Client: The binder covers a surface of a Pseudomonadota avirulence protein that takes in a stretch near the N-terminus, a tyrosine-bearing loop and a patch rich in lysine and arginine.

The target sequence: MAGSPEHYAAHATEHTRFTQTENVPAAPASGEDAPGTSRSAPPLRAEFLNLPPRAGKKAQALSEALERPNINPELAHYAQRVLATVTHSQPTREISNLDAKNLAILVRTYNAKYPGLNLGYAKSPAEFRATLAATHEPSWRSISILDSKGSHRIAIDVRTHDDGRKSLLVMETAQALKRGKNNEPLILNGYQEFISDLNDEFGDSASMAIIDVAAQKSKIGCQQFCLDFTLHAFHKSNFFDDLHQRLHDYGQCFADGDRAEHINGMEYIQGVEILPAIFYKHAESRASIDRVLEKQPDIAGTDVSTNRYGAAETLHERVRAFGIKRDARPYSMSIEASRIRKIREAIESDPGP

The starting 94-residue minibinder: MSRFLRNLLENFTFTPSDQEFFEILGEKEDAYRRENGGQSFLFYLRDNPEEGQRAVREVHREVLARGGDLTAAEADEVFAFILEKLDDDDDEDD

The predicted pose of the binder on its target:
Amino acid sequence: MAGSPEHYAAHATEHTRFTQTENVPAAPASGEDAPGTSRSAPPLRAEFLNLPPRAGKKAQALSEALERPNINPELAHYAQRVLATVTHSQPTREISNLDAKNLAILVRTYNAKYPGLNLGYAKSPAEFRATLAATHEPSWRSISILDSKGSHRIAIDVRTHDDGRKSLLVMETAQALKRGKNNEPLILNGYQEFISDLNDEFGDSASMAIIDVAAQKSKIGCQQFCLDFTLHAFHKSNFFDDLHQRLHDYGQCFADGDRAEHINGMEYIQGVEILPAIFYKHAESRASIDRVLEKQPDIAGTDVSTNRYGAAETLHERVRAFGIKRDARPYSMSIEASRIRKIREAIESDPGP
Amino acid sequence: MSRFLRNLLENFTFTPSDQEFFEILGEKEDAYRRENGGQSFLFYLRDNPEEGQRAVREVHREVLARGGDLTAAEADEVFAFILEKLDDDDDEDD
């Protein structure tokens, strides 16, 4: 199913009968352009017209934010390169490298936006373990490198419990545990060493489980999924608090084989069985959404996004809204559109050089 | 009626016949959501233009049946306006 701008009579509807009153909802009450005022949105630039309409609007807003004087040069370069590549529609190593270079700015942006987020990052597994040992905050999270020789990132949600012990929920963007053709367990490279080193250093003072979210299908771009997962885990803290308490009390979140598998003393939780819908908001394919809804049919009607007029959308509606074709295959660029918004927010909140 | 349609009614000027169009469309939204796992009727119509045209004609006919004064062109304009605001992308939840 492909929606296109030609299905909208948007160009014909602005004129005669539908004037805006001054009763605009208060949700966009900050900023100079927010409420109920005259139009200031320029037309979409030609290079963004090939994008899904909402992605094009986000690209345009970032382009306008770049007109600010005194933008941090690294952040401006990041934004410019993202905009230059968005119409070519493939994740690239260049953009992934820029994600990594600008992670500190993004972490600072969202820690400022959400008091109590306590988001960090680690450039190596050893740096994460050093932070874990030194940090006694009750609730915090990190975007960490899984393997010191690689670039794959994982999101780690952490609690420090009243007895001083810690619990870790690792959120893998793809799958840490797969099954081979002979039903043998296949563990993603890096996890065996990560688990072993953590156990060697912390023993009984830390407990861990791995959640296979399986929202990412592409081979690169894991950092943006990790950033989203840390934000979602923060906003779903009651759900995560329960998992952390189970892990702390029992050494595992689930005893059954449907929600989790236990391999060599590590619990691998099936995210599609248990995670709130918002974790799949940016899933890269409809097939990923269909798998979640097969396991959790009750969330098919759950809203994962809402616009300023109150138009709310489900997982299926979002994947359609950001749908494109890449090499003749359907794909959702929702995560890339989210990157664009996050960069714009970083530009708007950064004080400059 | 969805919060979305209510917000549009509250934030824009509409004739009484336009308002009746909203009411009838809202009834169809509610029915569709009950029958289709909570999914949005408006996104379905946006994604399926032939169904969208069919729905507009049905709603227009019902406006007239309730005593409204709405032309087919005006009904098309109301629906196109609704779809335009449906795709407005001003907020994003984290």
């Amino acid at each position: 199913m492909a929606g296109s701008p030609e299905h909208y009579a948007a160009h014909a509807t602005e004129h005669t009968r539908f004037t805006q009153t001054e009763n605009v909802p208060a949700a966009p009450a900050s900023g100079e352009d927010a409420p109920g005022t005259s139009r200031s949105a320029p037309p979409l630039r030609a290079e963004f017209l090939n994008l899904p309409p909402r992605a094009g609007k986000k690209a345009q807003a970032l382009s306008e934010a770049l007109e600010r004087p005194n933008i941090n040069p690294e952040l401006a370069h990041y934004a410019q390169r993202v905009l230059a590549t968005v119409t070519h529609s493939q994740p690239t190593r260049e953009i992934s490298n820029l994600d990594a270079k600008n992670l500190a700015i993004l972490v600072r942006t969202y820690n400022a936006k959400y008091p109590g987020l306590n988001l960090g990052y680690a450039k190596s597994p050893a740096e994460f373990r050093a932070t874990l040992a030194a940090t006694h905050e009750p609730s915090w999270r990190s975007i960490s490198i899984l393997d010191s020789k690689g670039s794959h990132r994982i999101a780690i949600d952490v609690r420090t419990h009243d007895d001083g012990r810690k619990s870790l929920l690792v959120m893998e963007t793809a799958q840490a545990l797969k099954r081979g053709k002979n039903n043998e367990p296949l563990i993603l490279n890096g996890y065996q060493e990560f688990i072993s080193d953590l156990n060697d250093e912390f023993g009984d003072s830390a407990s861990m489980a791995i959640i296979d979210v399986a929202a990412q299908k592409s081979k690169i771009g894991c950092q943006q999924f990790c950033l989203d997962f840390t934000l979602h885990a923060f906003h779903k803290s009651n759900f995560f608090d329960d998992l952390h308490q189970r892990l702390h009390d029992y050494g595992q979140c689930f005893a059954d084989g449907d929600r989790a598998e236990h391999i060599n003393g590590m619990e691998y939780i099936q995210g599609v069985e248990i995670l709130p819908a918002i974790f799949y908001k940016h899933a890269e394919s409809r097939a990923s959404i269909d798998r979640v809804l097969e396991k959790q049919p009750d969330i098919a009607g759950t809203d994962v996004s809402t616009n300023r007029y109150g138009a709310a959308e489900t997982l299926h509606e979002r994947v359609r809204a950001f749908g494109i074709k890449r090499d003749a295959r359907p794909y959702s660029m929702s995560i890339e559109a989210s990157r664009i918004r996050k960069i714009r927010e970083a530009i708007e909140s950064d004080p400059g050089p | 009626m969805s919060r979305f349609l209510r917000n549009l009614l509250e934030n824009f000027t509409f004739t009484p016949s336009d308002q009746e169009f909203f009411e009838i469309l809202g009834e169809k939204e509610d029915a569709y959501r009950r029958e289709n796992g909570g999914q949005s009727f408006l996104f379905y119509l946006r994604d399926n233009p032939e169904e969208g045209q069919r729905a507009v004609r049905e709603v227009h006919r019902e406006v007239l049946a309730r005593g409204g004064d709405l032309t087919a062109a005006e009904a098309d304009e109301v629906f196109a306006f609704i779809l335009e605001k449906l795709d407005d992308d001003d907020d994003e939840d984290d």

Consultant: The structures are computed rather than measured, so read every effect on binding as a prediction too.

Client: Take leucine in place of binder Phe12, which rests against target Thr19, Gln20 and Tyr309, and aspartate in place of Glu92, which forms salt bridges with target Lys58, Lys281 and Arg318. Does this tend to improve or spoil binding?

Consultant: It is predicted to spoil it. Leu12 touches target Gly36 instead, while Asp92 loses the bridges and sits near the target's negative Glu345. Lost aromatic packing or charge repulsion could be responsible.

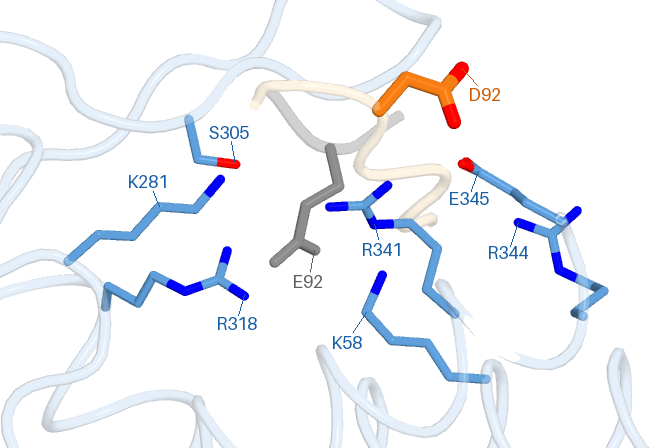
Aspartate (orange) in place of Glu92 (gray), with target residues in blue, including Lys58, Lys281 and Glu345. The close-ups each come from a single predicted structure, whose polar contacts are dashed; a bond that most other predictions lack is treated as absent in the text.

Client: Binder Thr13 hydrogen-bonds to target Thr19 through both backbone and side chain, and Asp93's backbone bonds to target Lys281. With serine in place of Thr13 and isoleucine in place of Asp93, would the design lose grip?

Consultant: Yes, its modelled grip loosens. The backbone bonds survive, and Ile93 meets target Ile278 and Ser305, but Ser13 lacks the side-chain bond. This pair alone cannot show which mutation hurts.

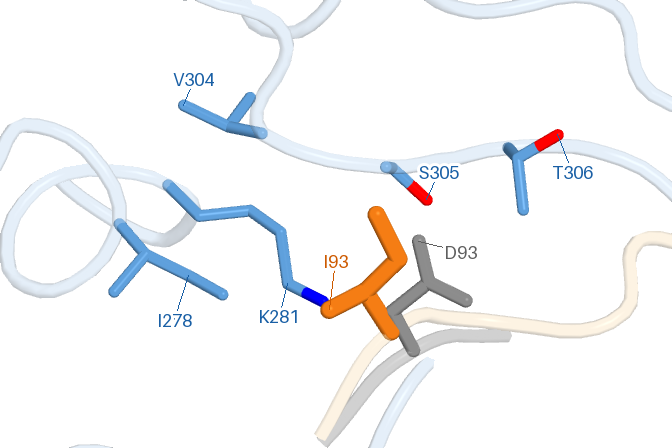
Isoleucine in place of Asp93, with target Ile278, Lys281 and Ser305.

Client: Binder Asn7 lies against target Tyr309 and bonds to its backbone, while Asp89 pairs with target Lys58. How would you describe the impact of phenylalanine in place of Asn7 and lysine in place of Asp89?

Consultant: Strongly negative, the prediction says. No reliable binding arrangement emerges, so the new contacts are unknown. Plausibly, phenylalanine forfeits the hydrogen bond and the basic patch repels lysine.

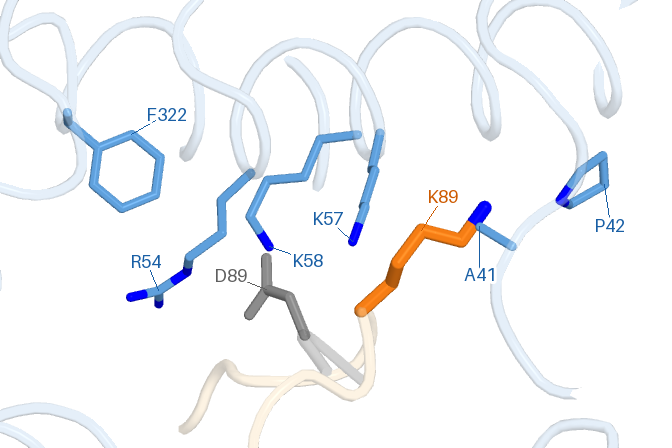
Lysine in place of Asp89, with target Arg54, Lys57 and Lys58.

Client: Binder Asn11 touches target Val24 and bonds through its backbone to target Thr21. Does leucine in place of Asn11, with isoleucine in place of the salt-bridging Glu92, improve recognition?

Consultant: Yes, predicted recognition improves, and this design becomes the current lead. Leu11 keeps those contacts and reaches target Tyr309, though binder Asn7 stops leaning on that ring. Ile92 trades the bridges for a backbone bond to target Thr306, on a strand. Either the new nonpolar contact or isoleucine's liking for extended backbones may help.

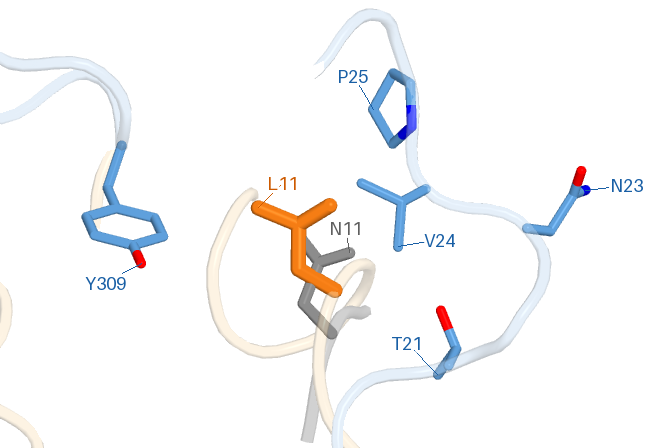
Leucine in place of Asn11, with target Thr21, Val24 and Tyr309.

Client: Binder Ser2 has no lasting contact, and Thr13 has its backbone bond to target Thr19. Do tyrosine in place of Ser2 and proline in place of Thr13 leave binding unchanged?

Consultant: No, computed binding goes up, and both join the current lead. Tyr2 bonds to the backbone of target Ala312, and binder Gln39 meets target Thr314. Pro13 only grazes target Phe18, and backbone bonds to target Thr19 and Thr21 disappear. Tyrosine's reach or a loop stiffened by proline may outweigh those losses.

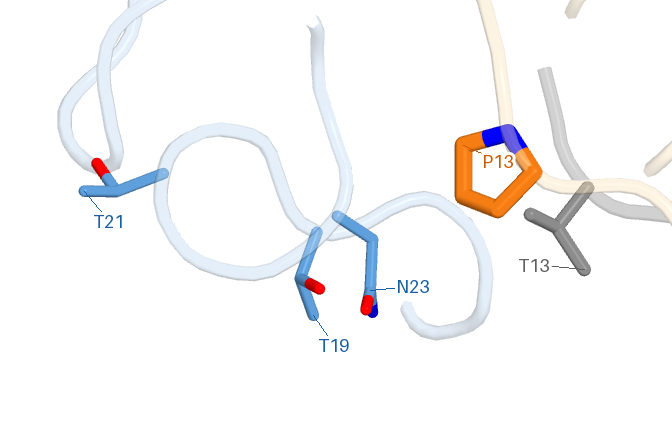
Proline in place of Thr13, with target Thr19, Thr21 and Asn23.

Client: Binder Phe43 rests on target Glu313 and Glu317. Binder Asp94 bridges to target Lys113, Arg341 and Lys342 and also contacts Tyr114, Leu231 and His232. Do glycine in place of Phe43 and tyrosine in place of Asp94 improve or spoil binding?

Consultant: They are expected to spoil it. Gly43 makes no lasting contact, and Tyr94 swaps that whole network for target His235. Binder Gln39 also loses its hydrogen bonds. Missing bulk at 43 or missing charge at 94 could explain the drop.

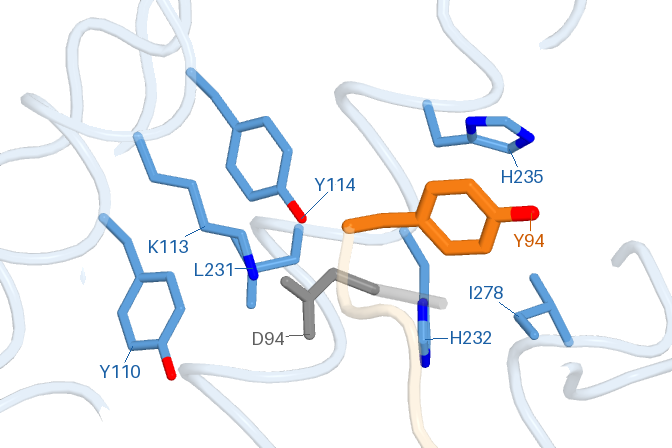
Tyrosine in place of Asp94, with target Lys113, Tyr114 and His235.

Client: Would tryptophan in place of binder Phe81, which sits against target His15 and Phe18, loosen the grip?

Consultant: No, the predicted grip stays about the same, so the current lead stands. Trp81 still meets Phe18, although the binder shifts and its Phe12 leaves target Tyr309. A larger ring seems tolerated, without benefit.

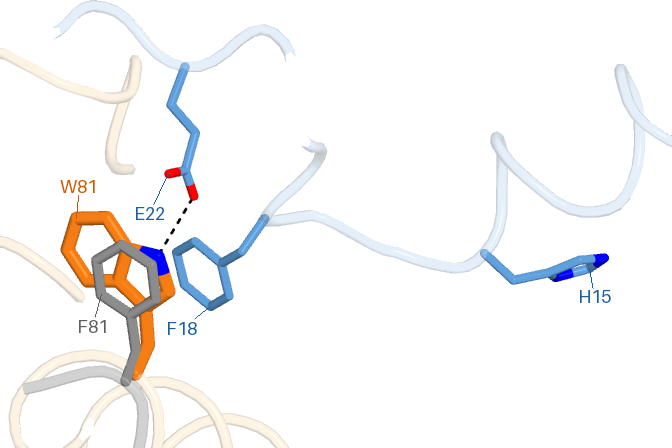
Tryptophan in place of Phe81, with target His15 and Phe18.

Client: Binder Leu11 touches target Tyr309, and Phe43 the target's Glu313 and Glu317. What is the impact of asparagine back in place of Leu11, with tyrosine in place of Phe43?

Consultant: Negligible in the prediction, and neither is kept. Asn11 merely brushes target Gln20 and Thr21, while Tyr43 sits as phenylalanine does. This hints that Leu11 is dispensable here.

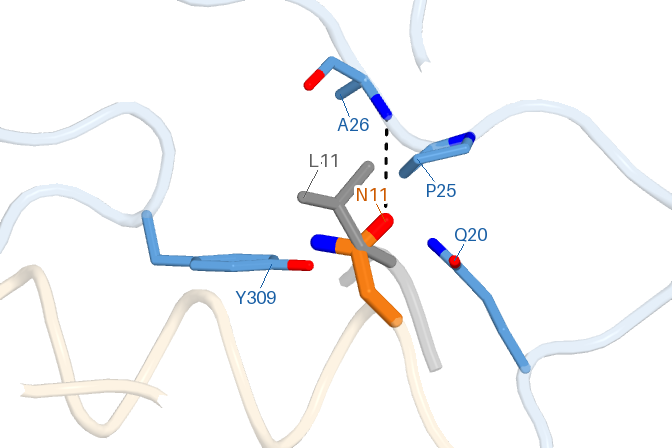
Asparagine in place of Leu11, with target Gln20 and Tyr309.

Client: Binder Ala80 skims target Thr13 and His15. Binder Asp91 bridges to target Lys281 and Arg318 and hydrogen-bonds to Ser305 and Arg341. Do glutamine in place of Ala80 and glutamate in place of Asp91 confer better recognition?

Consultant: No, modelled recognition is essentially unaffected, and both are dropped. Gln80 hardly reaches His15. Glu91 adds bridges to target Arg54 and Lys58 but approaches the negative Glu313, while binder Asp94 loses target Lys342. Gains and losses may cancel.

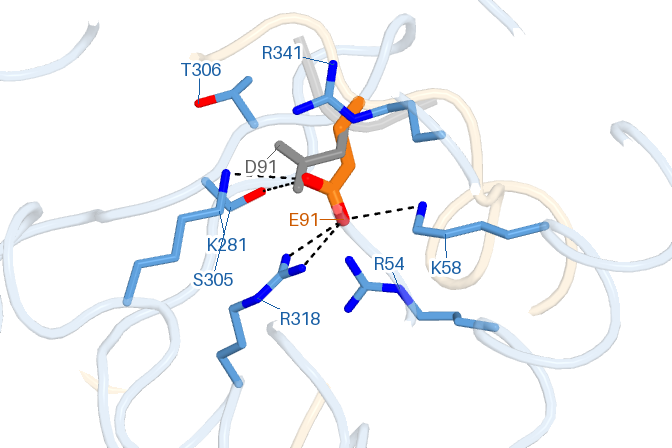
Glutamate in place of Asp91, with target Arg54, Lys58, Lys281 and Arg318.

Client: Binder Asp47 pairs with target Arg320, and Phe81 covers target His15 and Phe18. Do glutamate in place of Asp47 and glutamine in place of Phe81 leave binding unchanged?

Consultant: No, predicted binding goes down. Glu47 touches Arg320 without a bridge, and Gln81 moves to target Arg39. The binder shifts, its Phe14 leaving target Phe18 and its Asp18 and Glu77 losing their bridges to target Arg17. I suspect the missing ring, though the mutations come together.

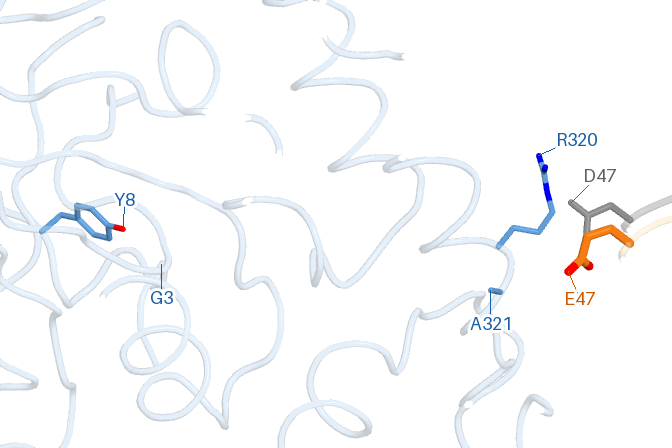
Glutamate in place of Asp47, with target Tyr8 and Arg320.

Client: Binder Arg46 touches target Tyr8 and lies near the target's like-charged Arg54. Does leucine in place of Arg46, with asparagine in place of the bridging Asp47, improve or spoil binding?

Consultant: It seems to do neither in the model, so the current lead stays. Leu46 sheds both the contact and the repulsion. Asn47 still touches target Arg320, with a backbone hydrogen bond, so that salt bridge appears optional.

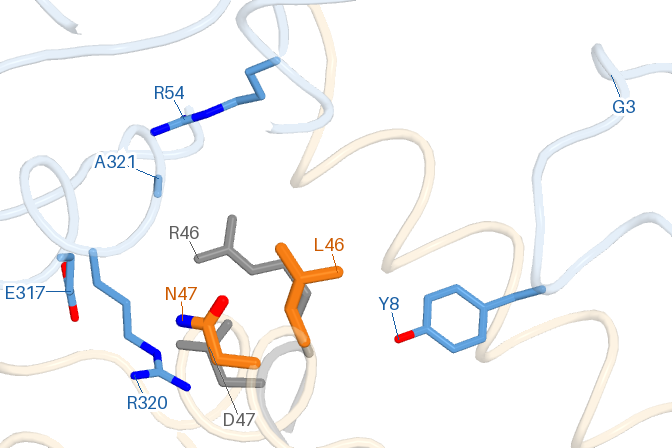
Leucine in place of Arg46 and asparagine in place of Asp47, with target Tyr8, Arg54 and Arg320.

Client: Binder Asp93 has its backbone bond to target Lys281. With only isoleucine in place of Asp93, would the design lose grip?

Consultant: No, its computed grip is much the same, and aspartate stays. Ile93 only brushes target Lys281 and Thr306, while neighbouring tail residues gain some contacts and lose another. This points tentatively to Ser13 in the earlier loss, although the background differs, and its missing bond is a weak explanation because Pro13 lacks it too.

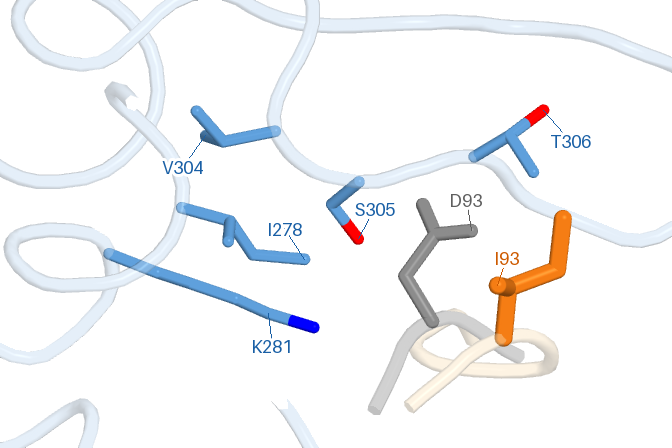
Isoleucine in place of Asp93, with target Lys281 and Thr306.

Client: How would you describe the impact of arginine in place of binder Phe43, which lies against target Glu313 and Glu317?

Consultant: Positive, by prediction, and it joins the current lead. Arg43 keeps both contacts and bonds to the backbone of target Ala312, while binder Gln39 also meets Glu317. A long, positive hydrogen-bond donor probably suits this acidic spot, despite target Arg54 nearby.

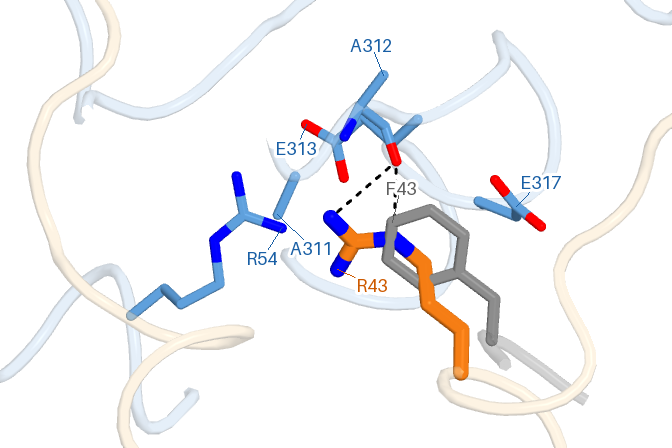
Arginine in place of Phe43, with target Arg54, Ala312, Glu313 and Glu317.

Client: Which design is best overall?

Consultant: That one, carrying Tyr2, Leu11, Pro13, Arg43 and Ile92. It is predicted to be far better than the start, with a confidently modelled interface.

Its sequence: MYRFLRNLLELFPFTPSDQEFFEILGEKEDAYRRENGGQSFLRYLRDNPEEGQRAVREVHREVLARGGDLTAAEADEVFAFILEKLDDDDDIDD

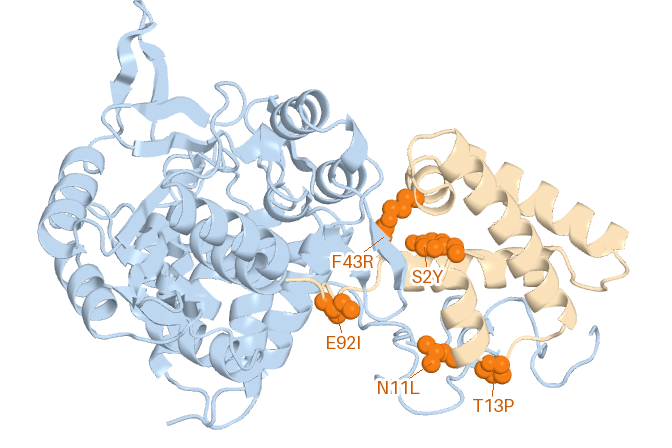
The final complex, with the target pale blue, the binder pale orange and the changed side chains as orange spheres.

Client: So what does this target want?

Consultant: The predictions favor nonpolar side chains at binder positions 4, 8 and 12 around target Tyr309, aromatics at 14 and 81 against target Phe18, and acids at 18 and 77 facing target Arg17. They also favor an acidic tail, with 88, 89, 91 and 94 meeting the basic patch. Several of these preferences rest on modelled contacts alone.

Arginine at 43 is the only gain traced to a single mutation. Leu11 with Ile92, and Tyr2 with Pro13, are favored as pairs.

The unfavorable designs also involve pairs, so the warnings are tentative: avoid removing the rings at 12 and 81, replacing the acids at 89 and 94, or placing phenylalanine at 7, serine at 13, glycine at 43 or aspartate at 92.